# Designing an antibody against ribosomal protein bS20

The target is bS20, a protein of the small ribosomal subunit, from an unclassified Elusimicrobiota bacterium. The site is mostly helical, mixing charged and polar side chains with hydrophobic ones.

Target sequence: MAKLKTGRHTGSLKQARKSKRQQKFNRNVKFNIRVAIKTLRKAVTDKNTEAIKKALSEAVSKIDKAAKHNIFHPNASNRKKSQMMRLASGASK

Starting antibody variable domains: VH: QVQLQQSGPEDVKPGASVKISCKASGYSITDSPLNANWVKQSPGKGLEWLAHIFLESVRVYNPSLKSRATLTVDKSSSTVYLELRSLTSEDSSVYYCARLYFLGYTFINDYWGQGTTVTVSS VL: DIVMTQTPSSLPVSLGDQASISCRSSQSLLDSLGNNWLEWYLQKPGQSPKLLIYKASNRFSGVPDRFSGSGSGTDFTLKISRVEAEDLGIYYCFQDSKNPYTFGAGTKLELK

Here is the predicted structure of the unmutated complex.
Amino acid sequence: MAKLKTGRHTGSLKQARKSKRQQKFNRNVKFNIRVAIKTLRKAVTDKNTEAIKKALSEAVSKIDKAAKHNIFHPNASNRKKSQMMRLASGASK
Amino acid sequence: QVQLQQSGPEDVKPGASVKISCKASGYSITDSPLNANWVKQSPGKGLEWLAHIFLESVRVYNPSLKSRATLTVDKSSSTVYLELRSLTSEDSSVYYCARLYFLGYTFINDYWGQGTTVTVSS
Amino acid sequence: DIVMTQTPSSLPVSLGDQASISCRSSQSLLDSLGNNWLEWYLQKPGQSPKLLIYKASNRFSGVPDRFSGSGSGTDFTLKISRVEAEDLGIYYCFQDSKNPYTFGAGTKLELK
């Protein structure tokens, strides 16, 4: 009796640990993107071209990485990258 | 086909001003801001970065220009202008504009204008 | 200012030779993401400069694979595995990490 439940329970524990690790990875990726966006906003406010260039490069790279890992749908990633380009232009809306 | 067409040669006297144009064509400017570097090349010399207009709103100048330069943009004509004031013989050079383009997580100068020769003579 | 030192200033070659051009920056061009803000340009006689390499090692579209860039931080190298006549001209390294942006003095690749 317990073997069916134990086997299913053991498989569920392994799946739950994998799911928790994936969730933590996804949260870290999203957090790093938010940090990159904050850095970009500050560089734009400071009108620091070198900082804007580097922060934009970082933000776009991290967004593309998130899309590659299926954390964002490709359409959402494209919208977010477009938002970063507009933010960096000073047209911010 | 991306092209940057610059205005023609200028022959001026010391103390004058010039305004060099750089017209972009062959790509959609509604989807990309006008980003351009300006680069100077004195006869028989290397290249010197002068200024850029970046993301439509940020204008940065090499301190060597000593506040003698102004960048402006006419978006309706896709044209960037470099104005140089209080010219001396040391300003006699070829002036290039180059498009700043975002590729591979960096900004590159992928297309260059043909150059504008400025001659400052007494 | 970041000083870009190119060596040699002139590099005589025969067609088919390998060529190697050095660029040394007075400050690191490497950012916190591991990107080097270093480009290589070729200017042929009577022409505008043309982009060859960006981020130290990435070939721009249409650049032949006989061109390769390497190095990081302060030391960079451009190599041409087999020089062709169309490769002759002046090579410049360029940094856009810190204002004012600066070019090296150039390396003239010319026939012996």

Every structure and outcome here is a prediction about the interface, and none has been checked by experiment. Numbering runs sequentially along each chain, and residues not marked heavy-chain or light-chain belong to the target. Each variant is made from and compared with the running best, initially the starting design.

1. Heavy-chain Phe54, in CDR-H2, rests against the target's Thr49, Ile52 and Lys53. What happens if we mutate this phenylalanine 54 to tyrosine? The variant ranks far worse, and the antibody cannot be placed reliably. The added hydroxyl may be hard to accommodate against these side chains.

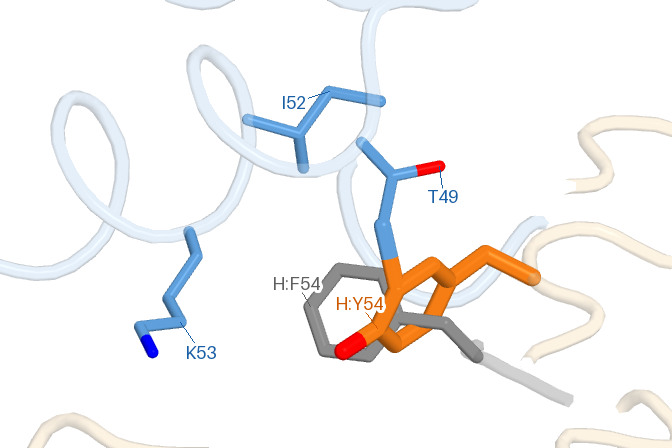
Heavy-chain phenylalanine 54 (gray) to tyrosine (orange), with target Thr49, Ile52 and Lys53 (blue). Each close-up shows one of several predicted models, with close polar atoms joined by dashes; some don't hold up in repeat predictions, and the text doesn't count them.

2. What about heavy-chain phenylalanine 54 to leucine at that same patch, together with heavy-chain valine 58 to leucine, where the valine grazes Lys47, Thr49 and Ile52? The pair ranks worse. Heavy-chain Leu54 packs only against Lys53, heavy-chain Leu58 stays peripheral, and heavy-chain His52 loses Thr49. Leucine probably cannot cover the surface that the ring spans.

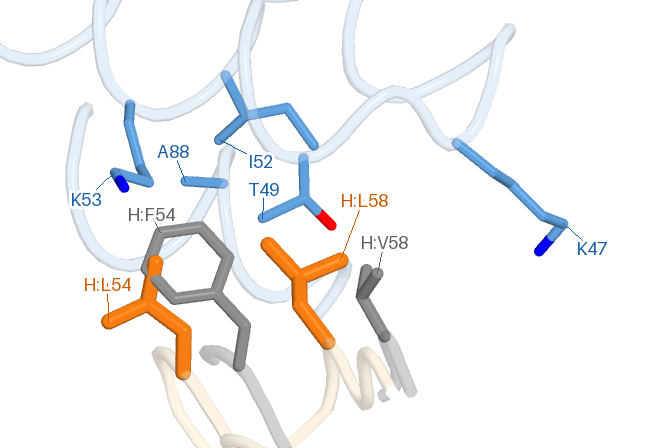
Heavy-chain phenylalanine 54 and valine 58 to leucine, with target Lys47, Thr49, Ile52 and Lys53.

3. In CDR-H3, heavy-chain Phe107 lies against Lys53 and Leu56, while in CDR-L1, light-chain Asn35 brushes Ser57. How do heavy-chain phenylalanine 107 to isoleucine and light-chain asparagine 35 to histidine fare? They are computed to be strongly unfavorable, leaving no dependable pose. Lost aromatic packing is plausible, but either mutation could be responsible.

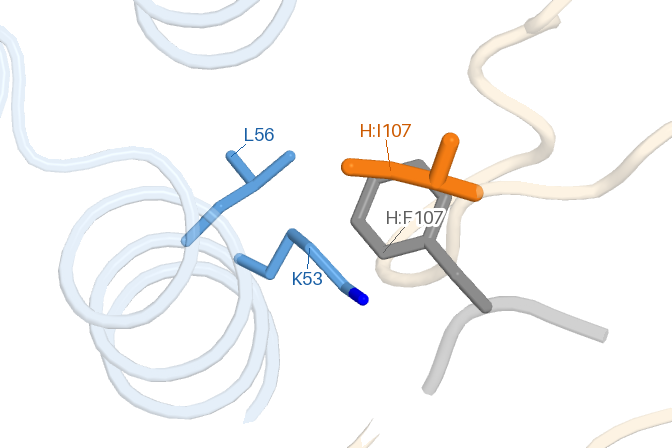
Heavy-chain phenylalanine 107 to isoleucine, with target Lys53 and Leu56.

4. What if heavy-chain phenylalanine 107 to isoleucine instead accompanies heavy-chain histidine 52 to arginine, replacing a CDR-H2 ring that touches and hydrogen-bonds to Thr49? This ranks far worse, with the placement uncertain. Suspicion falls on the recurring isoleucine, although a long, charged arginine could also disrupt the fit.

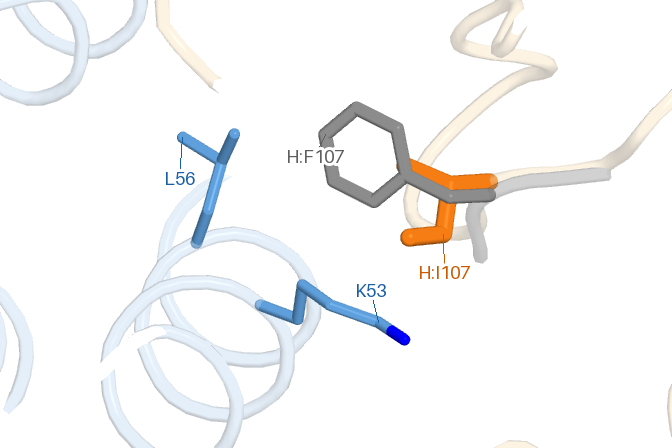
Heavy-chain phenylalanine 107 to isoleucine, overlaid on the earlier design's pose, with target Lys53 and Leu56.

5. How does heavy-chain phenylalanine 54 to leucine do alone, taking the ring away from Thr49, Ile52 and Lys53? It ranks far worse and yields no trustworthy complex. Hydrophobicity alone seems insufficient here. The contacts do not explain why variant 2 suffers less.

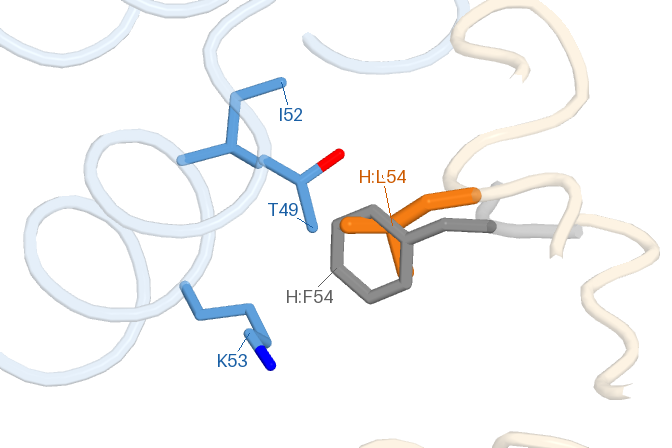
Heavy-chain phenylalanine 54 to leucine, with target Thr49, Ile52 and Lys53.

6. Light-chain Asn99, in CDR-L3, has a backbone hydrogen bond with Glu50. What follows from light-chain asparagine 99 to arginine plus heavy-chain phenylalanine 107 to glutamine, beside Lys53 and Leu56? The combination is computed to be highly unfavorable, and no reliable pose emerges. Polar glutamine may cover Leu56 poorly, though its effect cannot be separated from the arginine's.

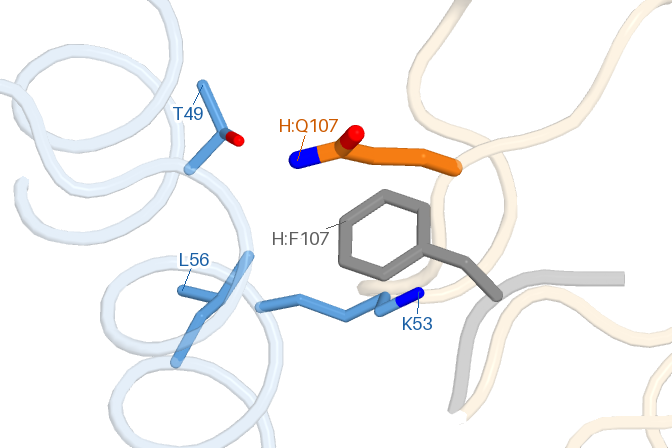
Heavy-chain phenylalanine 107 to glutamine, with target Thr49, Lys53 and Leu56.

7. Heavy-chain Ser57, in CDR-H2, hydrogen-bonds to the backbone of Ser89. What would you expect from heavy-chain serine 57 to arginine? It ranks better and becomes the running best. The arginine has no stable target contact in this model, light-chain Ser32 gains a hydrogen bond to Glu58, and heavy-chain His52 loses its bond to Thr49. These shifts offer no clear explanation.

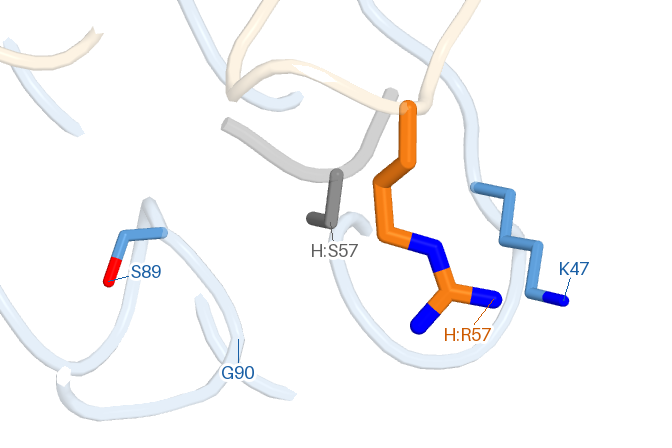
Heavy-chain serine 57 to arginine, with target Lys47, Ser89 and Gly90.

8. In the same loop, heavy-chain Leu55 meets Ala88 and Ser89, while heavy-chain Val58 skims Lys47 and Thr49. What do heavy-chain leucine 55 to phenylalanine and valine 58 to isoleucine do? Together they are computed to be favorable, and both are kept. The ring additionally reaches Met85, and the isoleucine settles against Thr49. Larger hydrophobic side chains probably fill space better, though neither earns the credit alone.

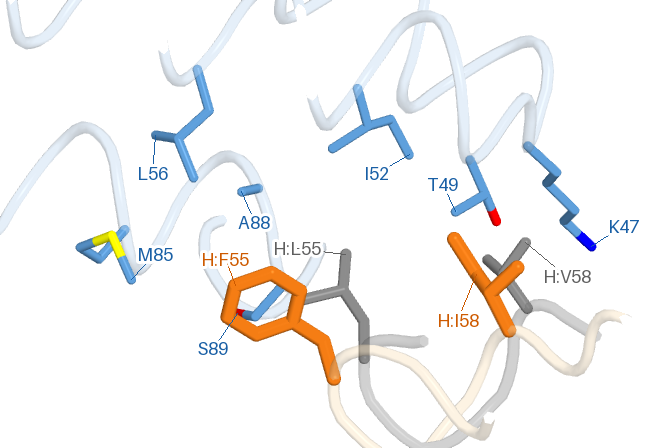
Heavy-chain leucine 55 to phenylalanine and valine 58 to isoleucine, with target Thr49, Met85, Ala88 and Ser89.

9. Heavy-chain Phe102, in CDR-H3, covers Leu56, Ser57, Val60 and Met85, and light-chain Leu33, in CDR-L1, contacts Ser57 and Glu58. How about heavy-chain phenylalanine 102 to tyrosine with light-chain leucine 33 to phenylalanine? This variant ranks worse. The new light-chain ring finds Lys54, Ala55 and Glu58, but the tyrosine hardly engages, and heavy-chain Phe107 loses its packing. A hydroxyl may suit this largely hydrophobic patch poorly, or the light-chain ring may shift the antibody.

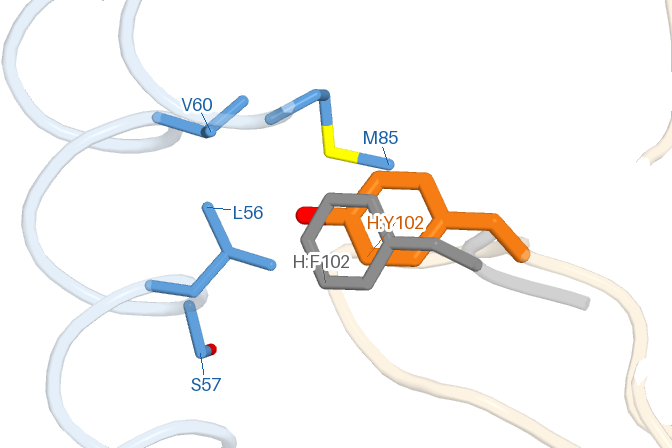
Heavy-chain phenylalanine 102 to tyrosine, with target Leu56, Ser57, Val60 and Met85.

10. Light-chain Asp96, in CDR-L3, makes a salt bridge and a backbone hydrogen bond with Lys53. What comes of light-chain aspartate 96 to asparagine? The mutation ranks better and is carried forward. The backbone bond survives without the salt bridge, light-chain Trp37 gains contact with Ser57, and light-chain Tyr101 loses its bond to Glu50. Perhaps the salt bridge does not repay the cost of removing water from the aspartate.

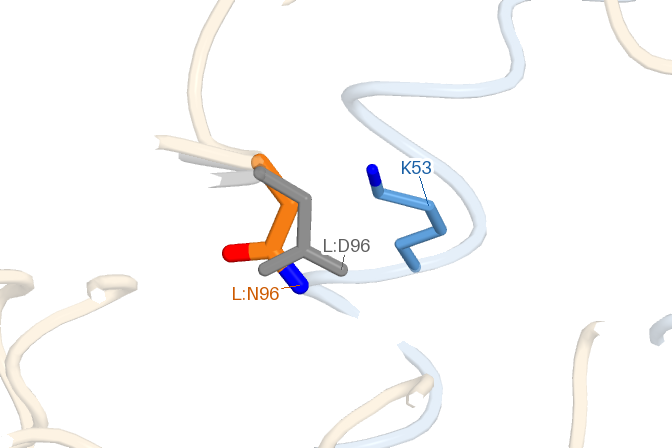
Light-chain aspartate 96 to asparagine, with target Lys53.

11. With its neighbors changed, heavy-chain Phe54 still spans Thr49, Ile52 and Lys53. How does heavy-chain phenylalanine 54 to leucine fare in this setting? It ranks far worse. Leucine only grazes Thr49 and Lys53, and nearby CDR-H2 contacts disappear, suggesting that the ring also helps seat the loop.

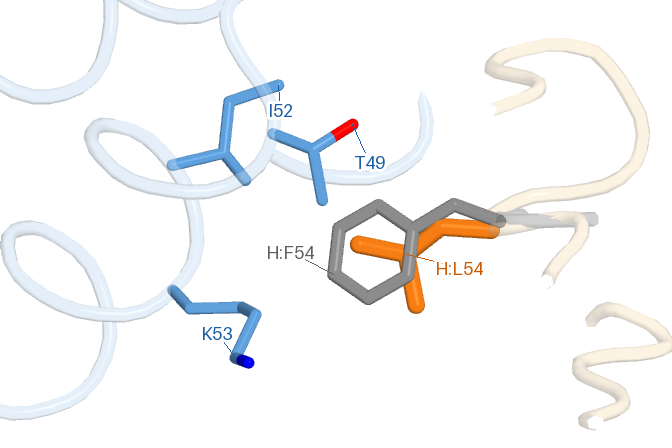
Heavy-chain phenylalanine 54 to leucine, with target Thr49, Ile52 and Lys53.

12. In the running best, heavy-chain Arg57 now leans on Ser89 and hydrogen-bonds to the backbones of Ala88 and Ser89. What does heavy-chain arginine 57 to asparagine do? It is computed to be unfavorable. Asparagine keeps only the Ser89 bond, and neighboring contacts with Thr49 are lost. Arginine's reach and charge may suit this helix end better than either asparagine or serine does.

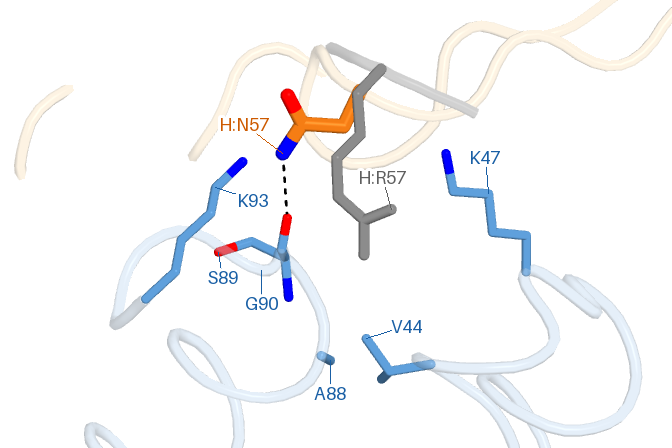
Heavy-chain arginine 57 to asparagine, with target Lys47, Ala88 and Ser89.

13. Heavy-chain Asn35, in CDR-H1, has no lasting target contact, whereas light-chain Ser97, in CDR-L3, makes backbone and side-chain hydrogen bonds with Lys54. Where do heavy-chain asparagine 35 to serine and light-chain serine 97 to asparagine lead? The pair ranks better, and both join the running best. The Lys54 bonds persist, the serine stays off the target, and heavy-chain Pro33 now meets Ser89. CDR-H1 may settle differently, but either mutation could supply the gain.

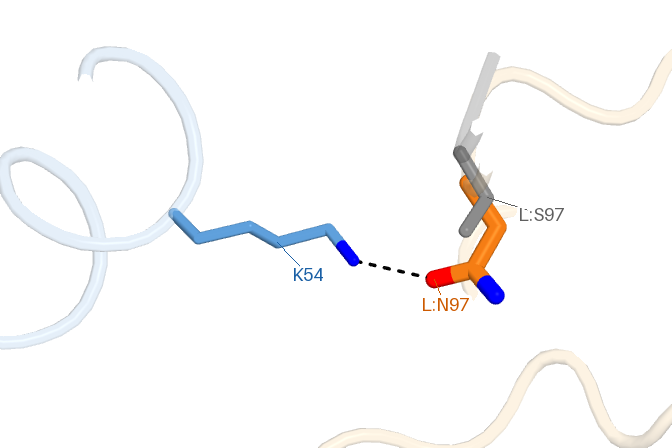
Light-chain serine 97 to asparagine, with target Lys54.

14. Heavy-chain Ile58 now sits against Lys47 and Thr49, while light-chain Lys98, in CDR-L3, just reaches Glu50. What about heavy-chain isoleucine 58 to valine with light-chain lysine 98 to tyrosine? The result ranks worse. Valine keeps Lys47 but loses Thr49, and tyrosine finds no consistent partner. Isoleucine's extra carbon may matter, although the tyrosine could share the blame.

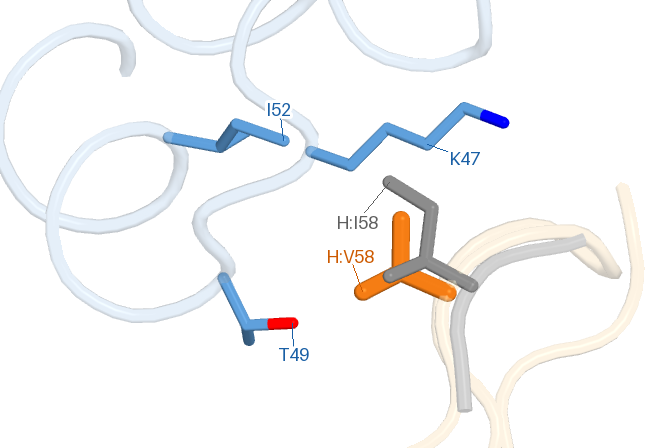
Heavy-chain isoleucine 58 to valine, with target Lys47, Thr49 and Ile52.

15. Heavy-chain Phe107 still covers Lys53 and Leu56, and light-chain Ser32, in CDR-L1, hydrogen-bonds to Glu58. What happens with heavy-chain phenylalanine 107 to proline and light-chain serine 32 to aspartate? They are computed to be strongly unfavorable. Proline retains only Lys53, the Glu58 bond vanishes, and heavy-chain Phe54 loses Ile52 and Lys53. Proline may distort CDR-H3, while aspartate may repel Glu58.

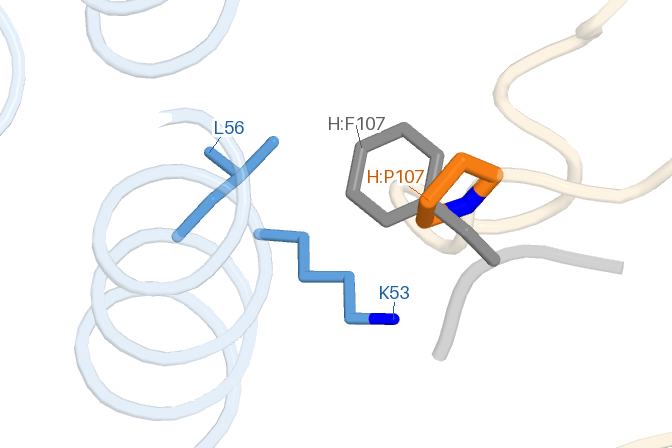
Heavy-chain phenylalanine 107 to proline, with target Lys53 and Leu56.

16. Heavy-chain Tyr105, in CDR-H3, lies along Val60, Ser61 and Asp64, hydrogen-bonds to Asp64 and has a backbone bond with Ser57. How does heavy-chain tyrosine 105 to leucine fare alongside light-chain lysine 98 to methionine, near Glu50? The variant ranks about the same, so the running best stands. Leucine loses Asp64 but preserves the rest, and methionine only brushes Glu50. The Asp64 bond appears dispensable, unless the mutations offset each other.

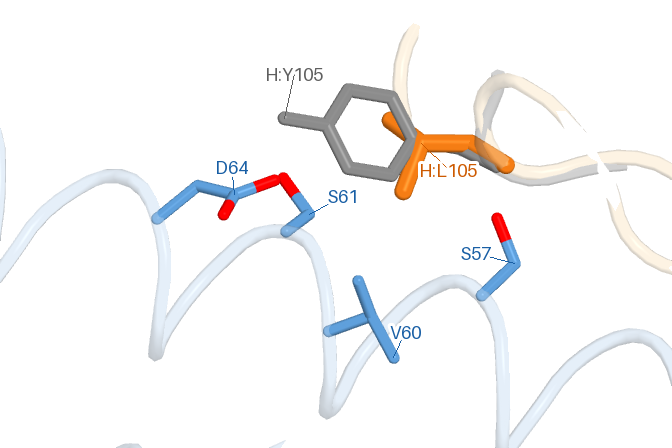
Heavy-chain tyrosine 105 to leucine, with target Ser57, Val60, Ser61 and Asp64.

The overall best is variant 13, which ranks far better than the start and has a confidently predicted interface. It carries heavy-chain Ser35, Phe55, Arg57 and Ile58, with light-chain Asn96 and Asn97.

Final sequence: VH: QVQLQQSGPEDVKPGASVKISCKASGYSITDSPLSANWVKQSPGKGLEWLAHIFFERIRVYNPSLKSRATLTVDKSSSTVYLELRSLTSEDSSVYYCARLYFLGYTFINDYWGQGTTVTVSS VL: DIVMTQTPSSLPVSLGDQASISCRSSQSLLDSLGNNWLEWYLQKPGQSPKLLIYKASNRFSGVPDRFSGSGSGTDFTLKISRVEAEDLGIYYCFQNNKNPYTFGAGTKLELK

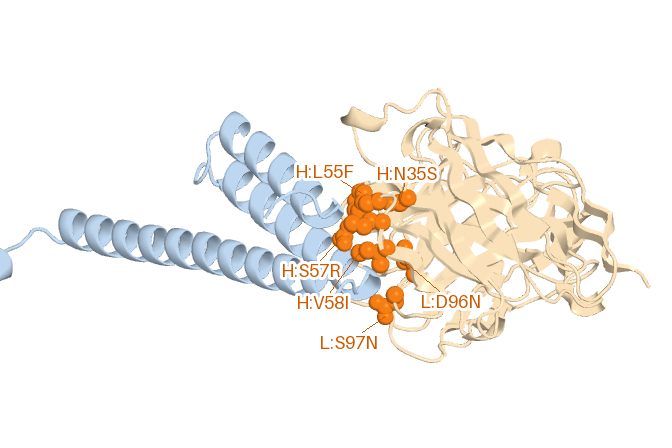
The final complex, with the target pale blue, the antibody pale orange and side chains that differ from the start as orange spheres.

So what does this target want from a binder? The predictions favor phenylalanines against its helical surface. The clearest case is heavy-chain Phe54, over Thr49, Ile52 and Lys53. Heavy-chain Phe102 and Phe107 around Leu56 also look important, though that evidence comes from paired mutations. In CDR-H2, the predictions favor the hydrophobic bulk of heavy-chain Phe55 and Ile58 together, with heavy-chain Arg57 reaching the backbone at Ser89. Facing Lys53 and Lys54, they favor neutral hydrogen-bonding residues at light-chain positions 96 and 97, even at the cost of a salt bridge.

The predictions argue against leucine or tyrosine at heavy-chain position 54 and, less certainly, against removing the ring of heavy-chain Phe107, adding a hydroxyl to heavy-chain Phe102, or placing a negative charge beside the target's Glu58.